# Nanobody substitutions against a Sel1 repeat family protein from Acinetobacter

Target, Sel1 repeat family protein (possibly one domain of it): MASKQEDASAQNALGIIYLRGLGGDKDLSKGEYYYRLAANKNHENAQLQLALILLNSKKSNNLKEAKEWLEKASLNGNIEAKDKLREIENK

Starting nanobody, numbered sequentially from its first residue: QVQLVESGGGLVQPGGSLRLSCAASRSISRFYLMGWYRQAPGKERESVASHIVGPIINYADSVKGRFTISRDNAKNTVYLQMNSLKPEDTAVYYCTTLEYNYPYLSWGQGTQVTVSS

Predicted complex (target, then binder):
């Protein structure tokens, strides 16, 4: 359990690093990849960030997946995810 | 919030060397990124050297072979050895970190490096 959370925290950090180009060039594919790994390990910030990436796409299937991630992040205590989910549902 | 204090900047002639230090207010063994950025007059802040979680060390192309990043976990300090300095290296140098459980970069106040003939 603690080892899985440490892995998820490191993967979330790699998501941040690659998505934003910290200490190097941006790599949006690696950023999404690491966020997805962390999100699957129930890391709430990674779940939020993955959802935001999916919302920026123009594909309707990504909206459904993004809502699912926002719900999980919200249940894990992420207030921004809760607010974003409310915004989307208020269409 | 970790506090970061840079030191070791100064005025040096082209071809000279300087060693920058960055002392952290807590253990650096749990940082996911420790690095150096610089900002020259009229330019945007740019990455110079970074030690990223795992064995990843990145250098800007303009400093490869001349600059070396290193760390001393016992002293909670990160170093930038800067050799063969050029006027183009003139900038304020900032230490930065991405630490465990804090999803934002922390920055030092910067130290001035001036390379002039």
């Amino acid at each position: 359990m603690a080892s899985k959370q440490e892995d998820a925290s490191a993967q979330n950090a790699l998501g941040i690093i690659y998505l934003r180009g910290l200490g190097g060039d941006k790599d949006l594919s690696k950023g999404e990849y690491y966020y997805r790994l962390a999100a699957n390990k129930n890391h709430e910030n990674a779940q939020l960030q993955l959802a935001l990436i999916l919302l920026n796409s123009k594909k309707s299937n990504n909206l459904k997946e993004a809502k699912e991630w926002l719900e999980k992040a919200s249940l894990n205590g992420n207030i921004e995810a809760k607010d974003k989910l409310r915004e989307i549902e208020n269409k | 919030q970790v506090q970061l204090v840079e030191s070791g900047g100064g005025l040096v002639q082209p071809g000279g060397s300087l060693r920058l230090s960055c002392a952290a207010s807590r253990s650096i063994s749990r940082f996911y990124l420790m690095g150096w950025y610089r900002q020259a007059p009229g330019k945007e802040r740019e990455s110079v050297a970074s030690h990223i979680v795992g064995p990843i060390i990145n250098y800007a192309d303009s400093v490869k072979g001349r600059f070396t990043i290193s760390r001393d976990n016992a002293k909670n300090t990160v170093y930038l050895q800067m050799n063969s300095l050029k006027p183009e290296d003139t900038a304020v140098y900032y230490c930065t970190t991405l630490e465990y459980n804090y999803p934002y970069l922390s920055w030092g106040q910067g130290t001035q490096v001036t390379v002039s003939s």

Both the structures and the binding effects described here were computed, by scoring modelled interfaces, and none were measured.

## Trial 1: Y32N/S50L/Y100S/L105F

Trial 1 made four substitutions in the starting design, the first incumbent: Y32N in CDR1, S50L in CDR2, and Y100S and L105F in CDR3. Together they were predicted to bind worse, so the incumbent stayed. Tyr32 had lain against the target's Ser9, Ala10 and Ala13, with Tyr100 also on Ser9. Ser50 had touched the target's Gly23, and Leu105 its Leu22. The model gave no reliable placement for any of the four new side chains. Asn32 and Ser100 are smaller and more polar than tyrosine, which probably suited the alanine-lined patch less well, but the trial cannot say which substitution did the harm.

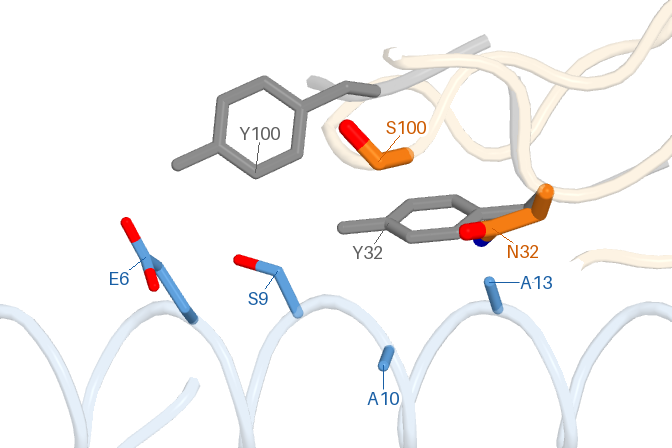
Y32N and Y100S laid onto the earlier design's pose, with old side chains in gray, new ones in orange and the target's Glu6, Ser9, Ala10 and Ala13 in blue. Throughout, dashed lines are the polar contacts of just the one model drawn; only those that persist from model to model count as bonds in the text.

## Trial 2: L33I

Trial 2 changed one CDR1 residue, L33I, and underperformed the incumbent in silico. The starting design was kept. Leu33 had rested on the target's Ile17 and Leu22, a greasy spot where helix gives way to loop. Isoleucine is just as hydrophobic and has the same number of atoms, yet its position could not be modelled with confidence. Since the two differ only in where the side chain branches, the likely reason is shape: this spot seems to prefer leucine's form.

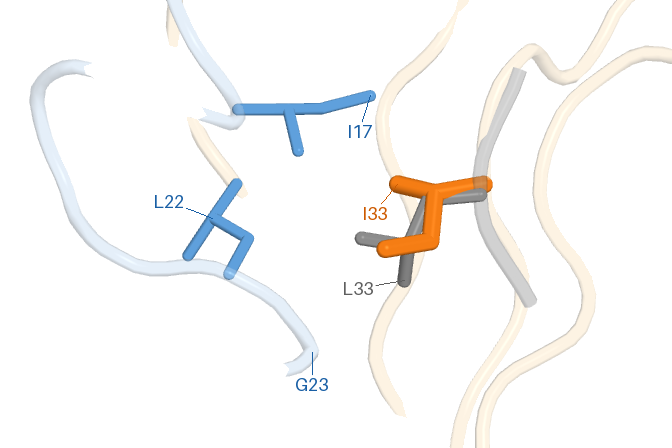
L33I beside the target's Ile17, Leu22 and Gly23.

## Trial 3: N58R

Trial 3 made a single CDR2 substitution, N58R, which was predicted to stabilize the complex. It became the new incumbent, so Arg58 was carried forward. The Asn58 side chain had hydrogen-bonded to the backbone of the target's Gly23. Arg58 reached further, lying against Tyr18 and Gly24 and hydrogen-bonding to the backbone of Asp25. Nearby, Ser50 gained a hydrogen bond to the Gly23 backbone, Tyr37 settled against Gly23, and Val53 picked up Ala10, while Leu98 lost Ala13. A longer side chain with several hydrogen-bonding groups probably suits this loop, which offers exposed backbone.

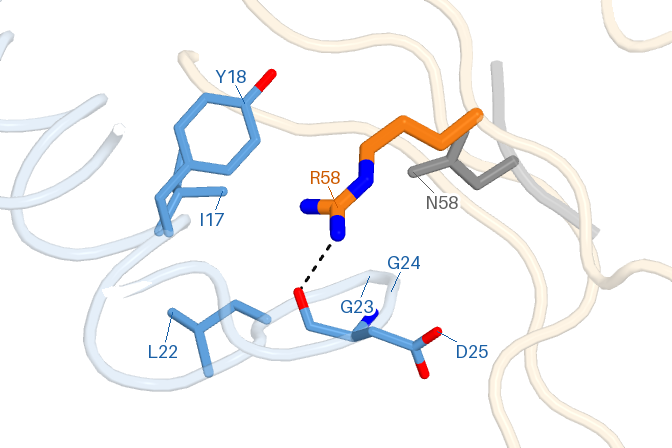
N58R beside the target's Tyr18, Leu22, Gly23, Gly24 and Asp25.

## Trial 4: Y32M/L33G/I52L/L105T

Trial 4 combined Y32M and L33G in CDR1, I52L in CDR2 and L105T in CDR3. The set was predicted to bind far worse, and the Arg58 design remained the incumbent. Its Tyr32 covered the target's Ser9, Ala10 and Ala13, Leu33 sat on Ile17 and Leu22, Ile52 touched Ile17, and Leu105 touched Leu22. None of the replacements could be placed reliably. Glycine at 33 and threonine at 105 both removed hydrophobic bulk from the area around Leu22, a plausible cause of the large drop, though the four effects cannot be separated here.

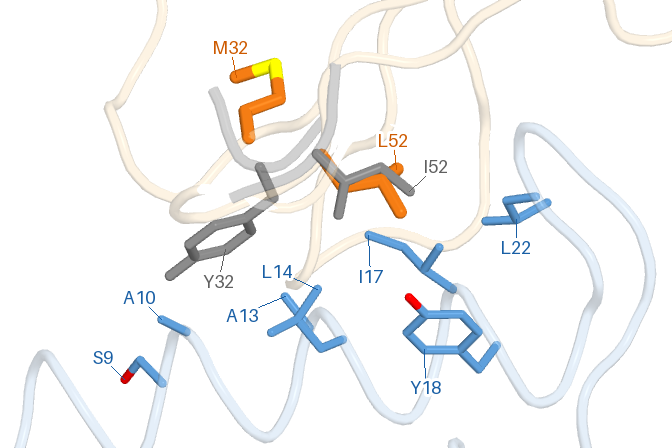
Y32M and I52L beside the target's Ser9, Ala10, Ala13, Leu14 and Ile17.

## Trial 5: I56Y

Trial 5 tested I56Y in CDR2 on its own, and it was predicted to destabilize the complex strongly. The incumbent did not change. Ile56 made only glancing contact with the target's Leu14, Tyr18 and Tyr34, and the model was unsure where Tyr56 would go. Such light contacts do not by themselves account for so large a loss. One possibility is that the bigger aromatic ring had no room between the neighboring side chains.

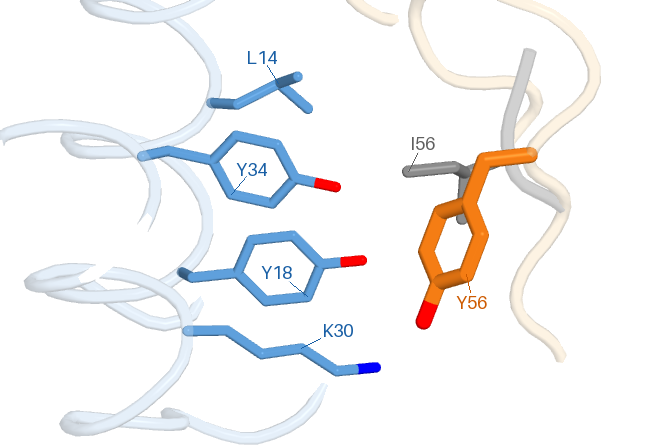
I56Y laid onto the earlier design's pose, near the target's Leu14, Tyr18, Lys30 and Tyr34.

## Trial 6: L33Q/I56K

Trial 6 paired L33Q in CDR1 with I56K in CDR2. The pair fell far behind the incumbent in silico and was not adopted. Leu33 had been in contact with the target's Ile17 and Leu22, and Ile56 had grazed Leu14, Tyr18 and Tyr34. Neither new side chain received a trustworthy position. Both substitutions put a polar or charged group where a hydrophobic one had been, and that is a reasonable explanation for the loss, with the share of each left open.

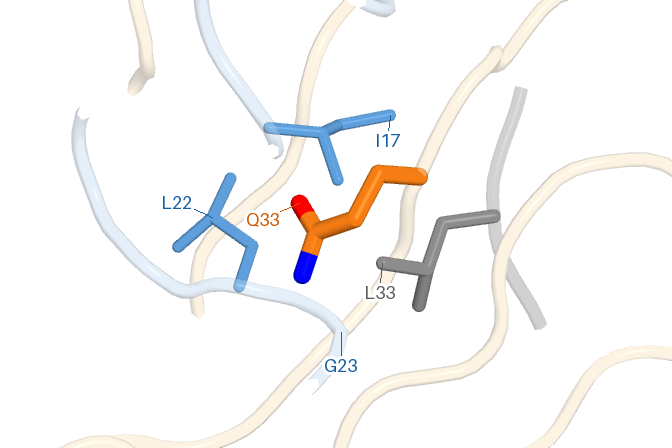
L33Q beside the target's Ile17, Leu22 and Gly23.

## Trial 7: R58K

Trial 7 exchanged the incumbent's Arg58 for the other long, positively charged residue, R58K. It was predicted to bind far worse, so arginine stayed. Arg58 had lain against the target's Tyr18 and Gly24 while hydrogen-bonding to the backbone of Asp25; no dependable pose emerged for Lys58. Because the charge was unchanged, charge alone cannot explain arginine's advantage. Its larger, flat end group can form more hydrogen bonds than lysine's single amine, and this is the likelier difference.

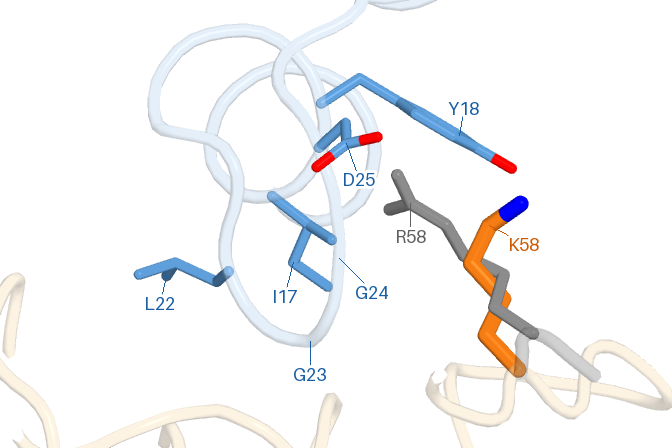
R58K beside the target's Tyr18, Leu22, Gly23, Gly24 and Asp25.

## Trial 8: Y32S/L33W/V53F/R58M

Trial 8 brought together Y32S, L33W, V53F and R58M. The combination was predicted to destabilize the complex by a wide margin, leaving the incumbent in place. Before the change, Tyr32 covered the target's Ser9, Ala10 and Ala13, Leu33 met Ile17 and Leu22, Val53 touched Ala10 and Leu14, and Arg58 held the loop through Tyr18, Gly24 and the Asp25 backbone. Afterwards, all four positions were modelled too uncertainly to read. Methionine cannot replace arginine's hydrogen bonds, which may have contributed, but no single substitution can be blamed.

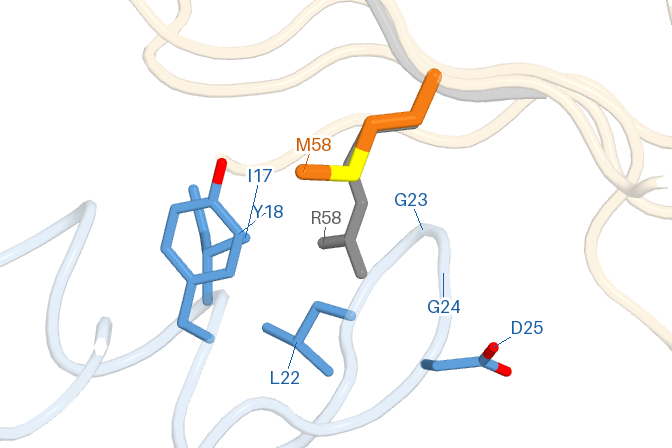
R58M laid onto the earlier design's pose, near the target's Tyr18, Leu22, Gly23, Gly24 and Asp25.

## Trial 9: I56P

Trial 9 returned to CDR2 with I56P alone. In silico it underperformed the incumbent badly, and Ile56 was retained. The isoleucine only brushed the target's Leu14, Tyr18 and Tyr34, and Pro56 had no confident placement. As with I56Y, the contacts are too slight to explain the size of the effect. Proline is rigid and may have disturbed the loop itself, an inference the contacts can neither support nor exclude.

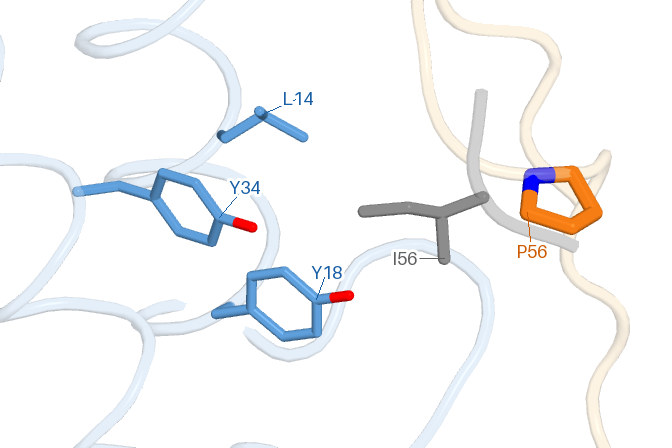
I56P beside the target's Leu14, Tyr18 and Tyr34.

## Trial 10: P103A

Trial 10 made one CDR3 substitution, P103A, and was predicted to bind about as well as the incumbent. It was not carried forward. Pro103 had just reached the target's Arg20. Ala103 formed a hydrogen bond to Arg20 through its own backbone, while Val53, over in CDR2, lost its contact with Ala10. The gain and the loss may have roughly cancelled. Either way, the proline side chain does not appear essential here.

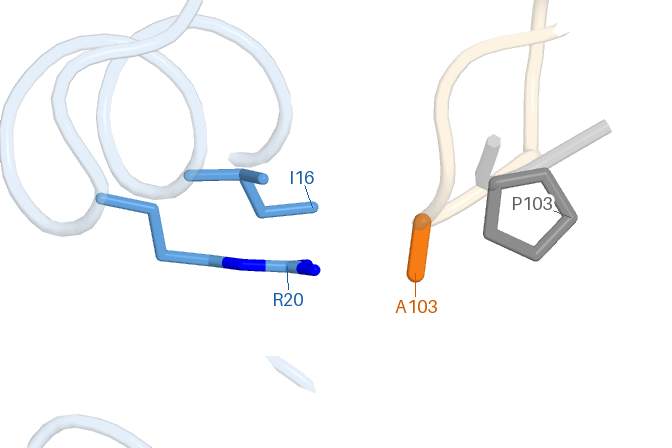
P103A beside the target's Ile16 and Arg20.

## Trial 11: Y32W/I52L/I56Q/Y100W

Trial 11 combined Y32W, I52L, I56Q and Y100W. It was predicted to bind worse than the incumbent, which was kept. This time the new interface could be read. Trp32 covered the same target residues as Tyr32 had, Ser9, Ala10 and Ala13, and Leu52 still met Ile17. Gln56 gained a hydrogen bond to Tyr18. Against that, Trp100 lost the light touch that Tyr100 had kept on Ser9, and Val53 came away from Ala10. These small losses fit the direction of the result without proving its cause; evidently the extra hydrogen bond was not enough to offset the rest.

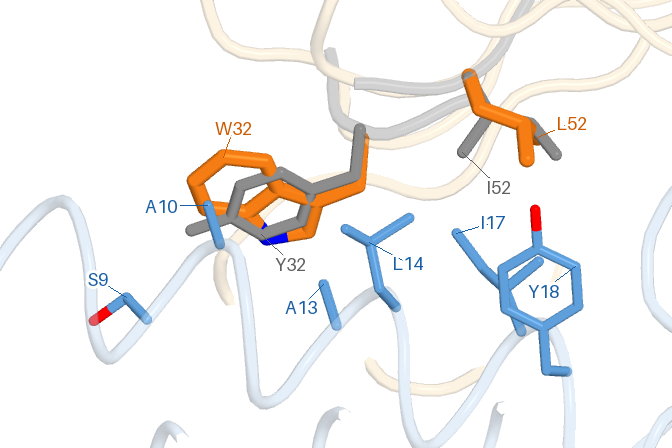
Y32W and I52L beside the target's Ser9, Ala10, Ala13, Leu14 and Ile17.

## Trial 12: Y32W/Y100F

Trial 12 kept to two aromatic exchanges, Y32W in CDR1 and Y100F in CDR3. The pair was predicted to bind worse, and both tyrosines stayed in the incumbent. Trp32 again held the target's Ser9, Ala10 and Ala13, so the contacts show no fault at that position. Phe100 had no lasting contact where Tyr100 had lightly touched Ser9, and Val53 again lost Ala10. Phenylalanine lacks tyrosine's hydroxyl, which may matter beside a serine, but the two substitutions were not tested apart.

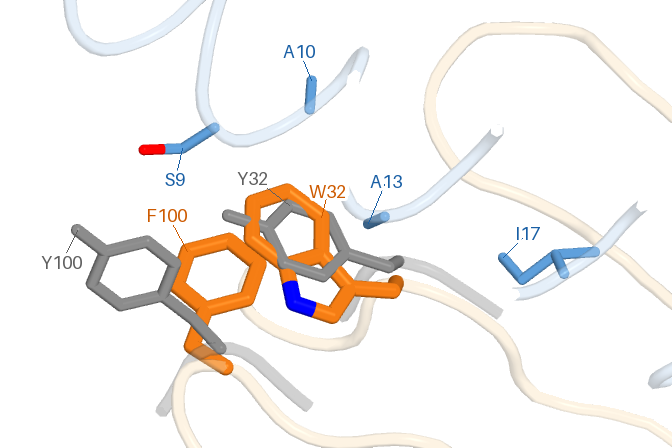
Y32W and Y100F beside the target's Ser9, Ala10, Ala13 and Ile17.

## Trial 13: L33G

Trial 13 tested L33G by itself, and the complex was predicted to be far less stable. Leu33 therefore remained. It had been resting on the target's Ile17 and Leu22; glycine has no side chain to do so, and its pose was not reliable. The simplest reading is that lost hydrophobic contact was costly. Since L33G was also part of trial 4, it may account for much of that earlier drop.

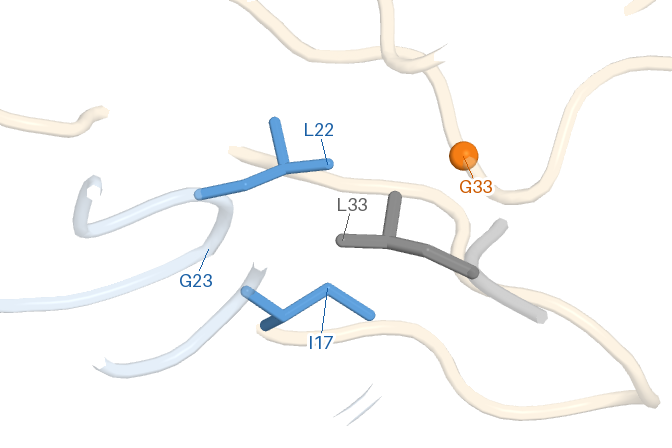
L33G beside the target's Ile17, Leu22 and Gly23.

## Trial 14: V53G/R58T

Trial 14 shortened two CDR2 side chains with V53G and R58T. The double substitution was predicted to bind far worse than the incumbent and was dropped. Val53 had touched the target's Ala10 and Leu14, while Arg58 had lain on Tyr18 and Gly24 and hydrogen-bonded to the Asp25 backbone. Neither Gly53 nor Thr58 could be positioned with confidence. Threonine is probably too short to reach as arginine did, though the loss of valine's bulk may have added to the damage.

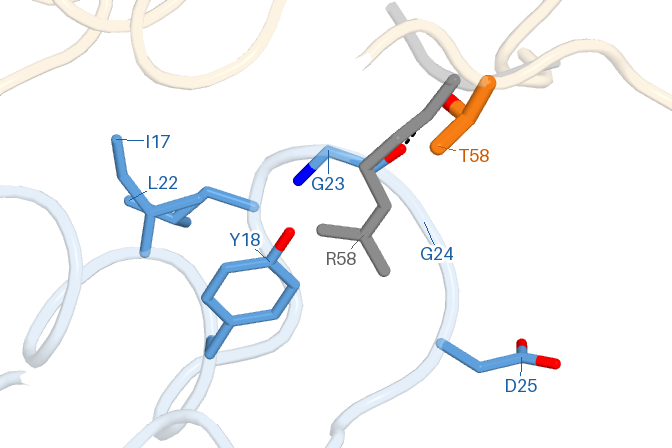
R58T beside the target's Tyr18, Leu22, Gly23, Gly24 and Asp25.

## Trial 15: L98W/Y102Q

Trial 15 changed two CDR3 residues, L98W and Y102Q, and outperformed the incumbent in silico. Both substitutions were carried forward. Leu98 had met the target's Ile17 and Leu22; Trp98 covered those and Ile16 as well. Gln102 only grazed Arg20, where Tyr102 had made no lasting contact. Elsewhere, Ile56 settled on Leu14 and Tyr100 on Ile16, while Tyr32 gave up Ala10. The broad hydrophobic surface of tryptophan probably suits this isoleucine-rich patch, but the two substitutions arrived together and the credit cannot be divided.

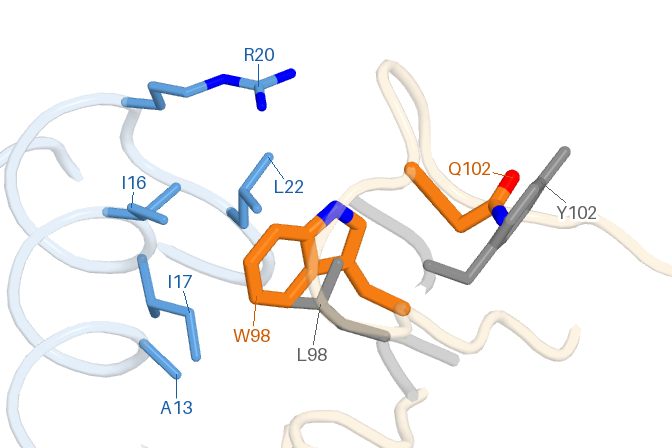
L98W and Y102Q beside the target's Ala13, Ile16, Ile17, Arg20 and Leu22.

## Trial 16: Y104L

Trial 16 made the CDR3 substitution Y104L, with no meaningful change in predicted binding. The incumbent kept its tyrosine. Tyr104 had only skimmed the target's Arg20, and Leu104 made no lasting contact. With so little to lose, a neutral result is unsurprising.

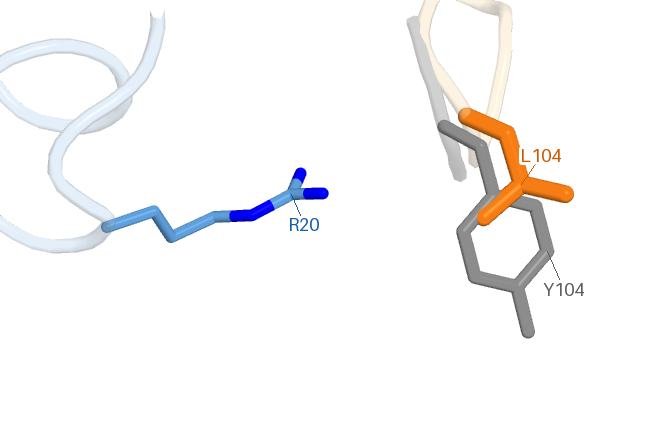
Y104L beside the target's Arg20.

## Trial 17: Y104I

Trial 17 tried Y104I at the same position and was also predicted to perform on a par with the incumbent, so Tyr104 stayed. Ile104 lost the faint touch on the target's Arg20, and Leu105 next door lost its contact with Leu22. The contacts do not explain why that second loss carried no visible penalty.

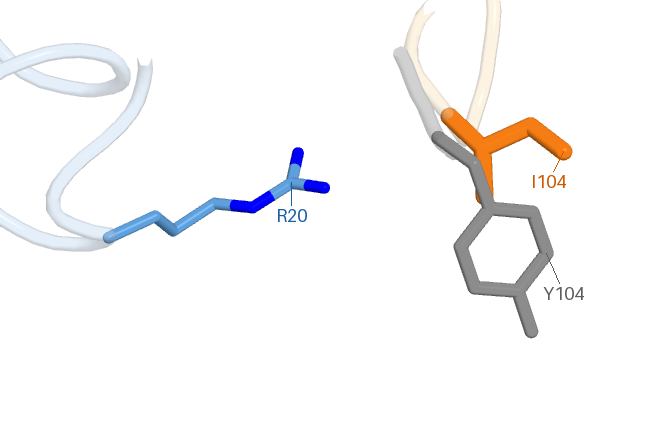
Y104I beside the target's Arg20.

## Trial 18: I28L/I52L/V53P/G54L

Trial 18 combined I28L in CDR1 with I52L, V53P and G54L in CDR2. The set was predicted to bind better than the incumbent, and all four substitutions were adopted. Leu52 kept the target's Ile17 and added Leu14. Pro53 held the same two residues as Val53, Ala10 and Leu14. Leu54 reached Leu14 and Tyr34, where Gly54 had made no lasting contact. Position 28 had none before or after. Extra hydrophobic surface around Leu14 is the likely benefit, although the separate contributions are unknown.

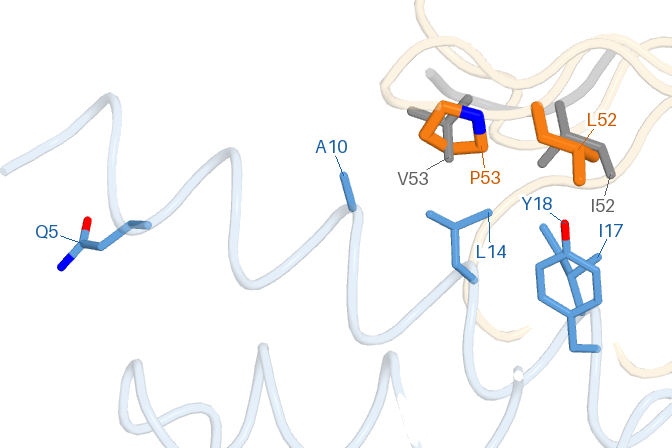
I52L and V53P beside the target's Gln5, Ala10, Leu14, Ile17 and Tyr18.

## The final design

The trial 18 design was the overall best, and it was predicted to bind far better than the starting nanobody. It carries I28L, I52L, V53P, G54L, N58R, L98W and Y102Q, and its modelled interface is confident.

Final nanobody: QVQLVESGGGLVQPGGSLRLSCAASRSLSRFYLMGWYRQAPGKERESVASHLPLPIIRYADSVKGRFTISRDNAKNTVYLQMNSLKPEDTAVYYCTTWEYNQPYLSWGQGTQVTVSS

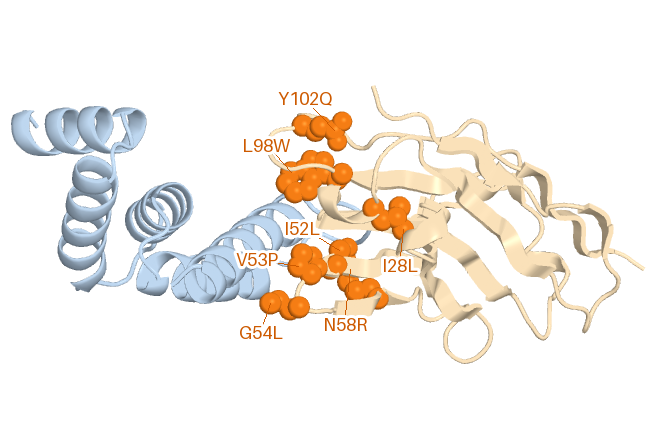
The whole final complex, target in pale blue and binder in pale orange, with the side chains that differ from the start shown as orange spheres.

## What this target wants from a binder

The predictions favor a hydrophobic core set against the target's helices, with hydrogen bonds to the loop beside it. At the center, position 33 calls for leucine. Isoleucine was worse and glycine far worse on their own, and glutamine and tryptophan appeared only in sets that failed. Position 98 seems to welcome a large aromatic residue over Ile16, Ile17 and Leu22, though tryptophan was tested only together with Y102Q.

In CDR2, leucine at 52, proline at 53 and leucine at 54 form a hydrophobic group around Leu14 in the best design. They came as a set, and I52L had also been part of two losing combinations, so its value may depend on its neighbors. Isoleucine is the safe choice at 56: tyrosine and proline each cost a great deal alone, and lysine and glutamine appeared only in losing sets.

At the loop, position 58 wants arginine. It beat asparagine and, by a wide margin, lysine, while methionine and threonine appeared only in sets that did far worse. A positive charge is not sufficient; length and hydrogen-bonding capacity both seem to count. In the final model, Arg58 hydrogen-bonds to the backbone of Leu22 and Gly23, and the side chains of Tyr37, Ser47 and Ser50 also bond to the Gly23 backbone. These three are best left alone, although only Ser50 was ever varied, and only within a losing set.

Tyrosine is the cautious choice at 32 and 100, and leucine at 105, since every set that altered them was predicted to be worse, without showing which change was responsible. Positions 103 and 104 tolerated the changes tried, which makes them reasonable places to adjust other properties. What to avoid, above all, is trimming or adding polarity at 33, replacing Ile56, or giving up Arg58.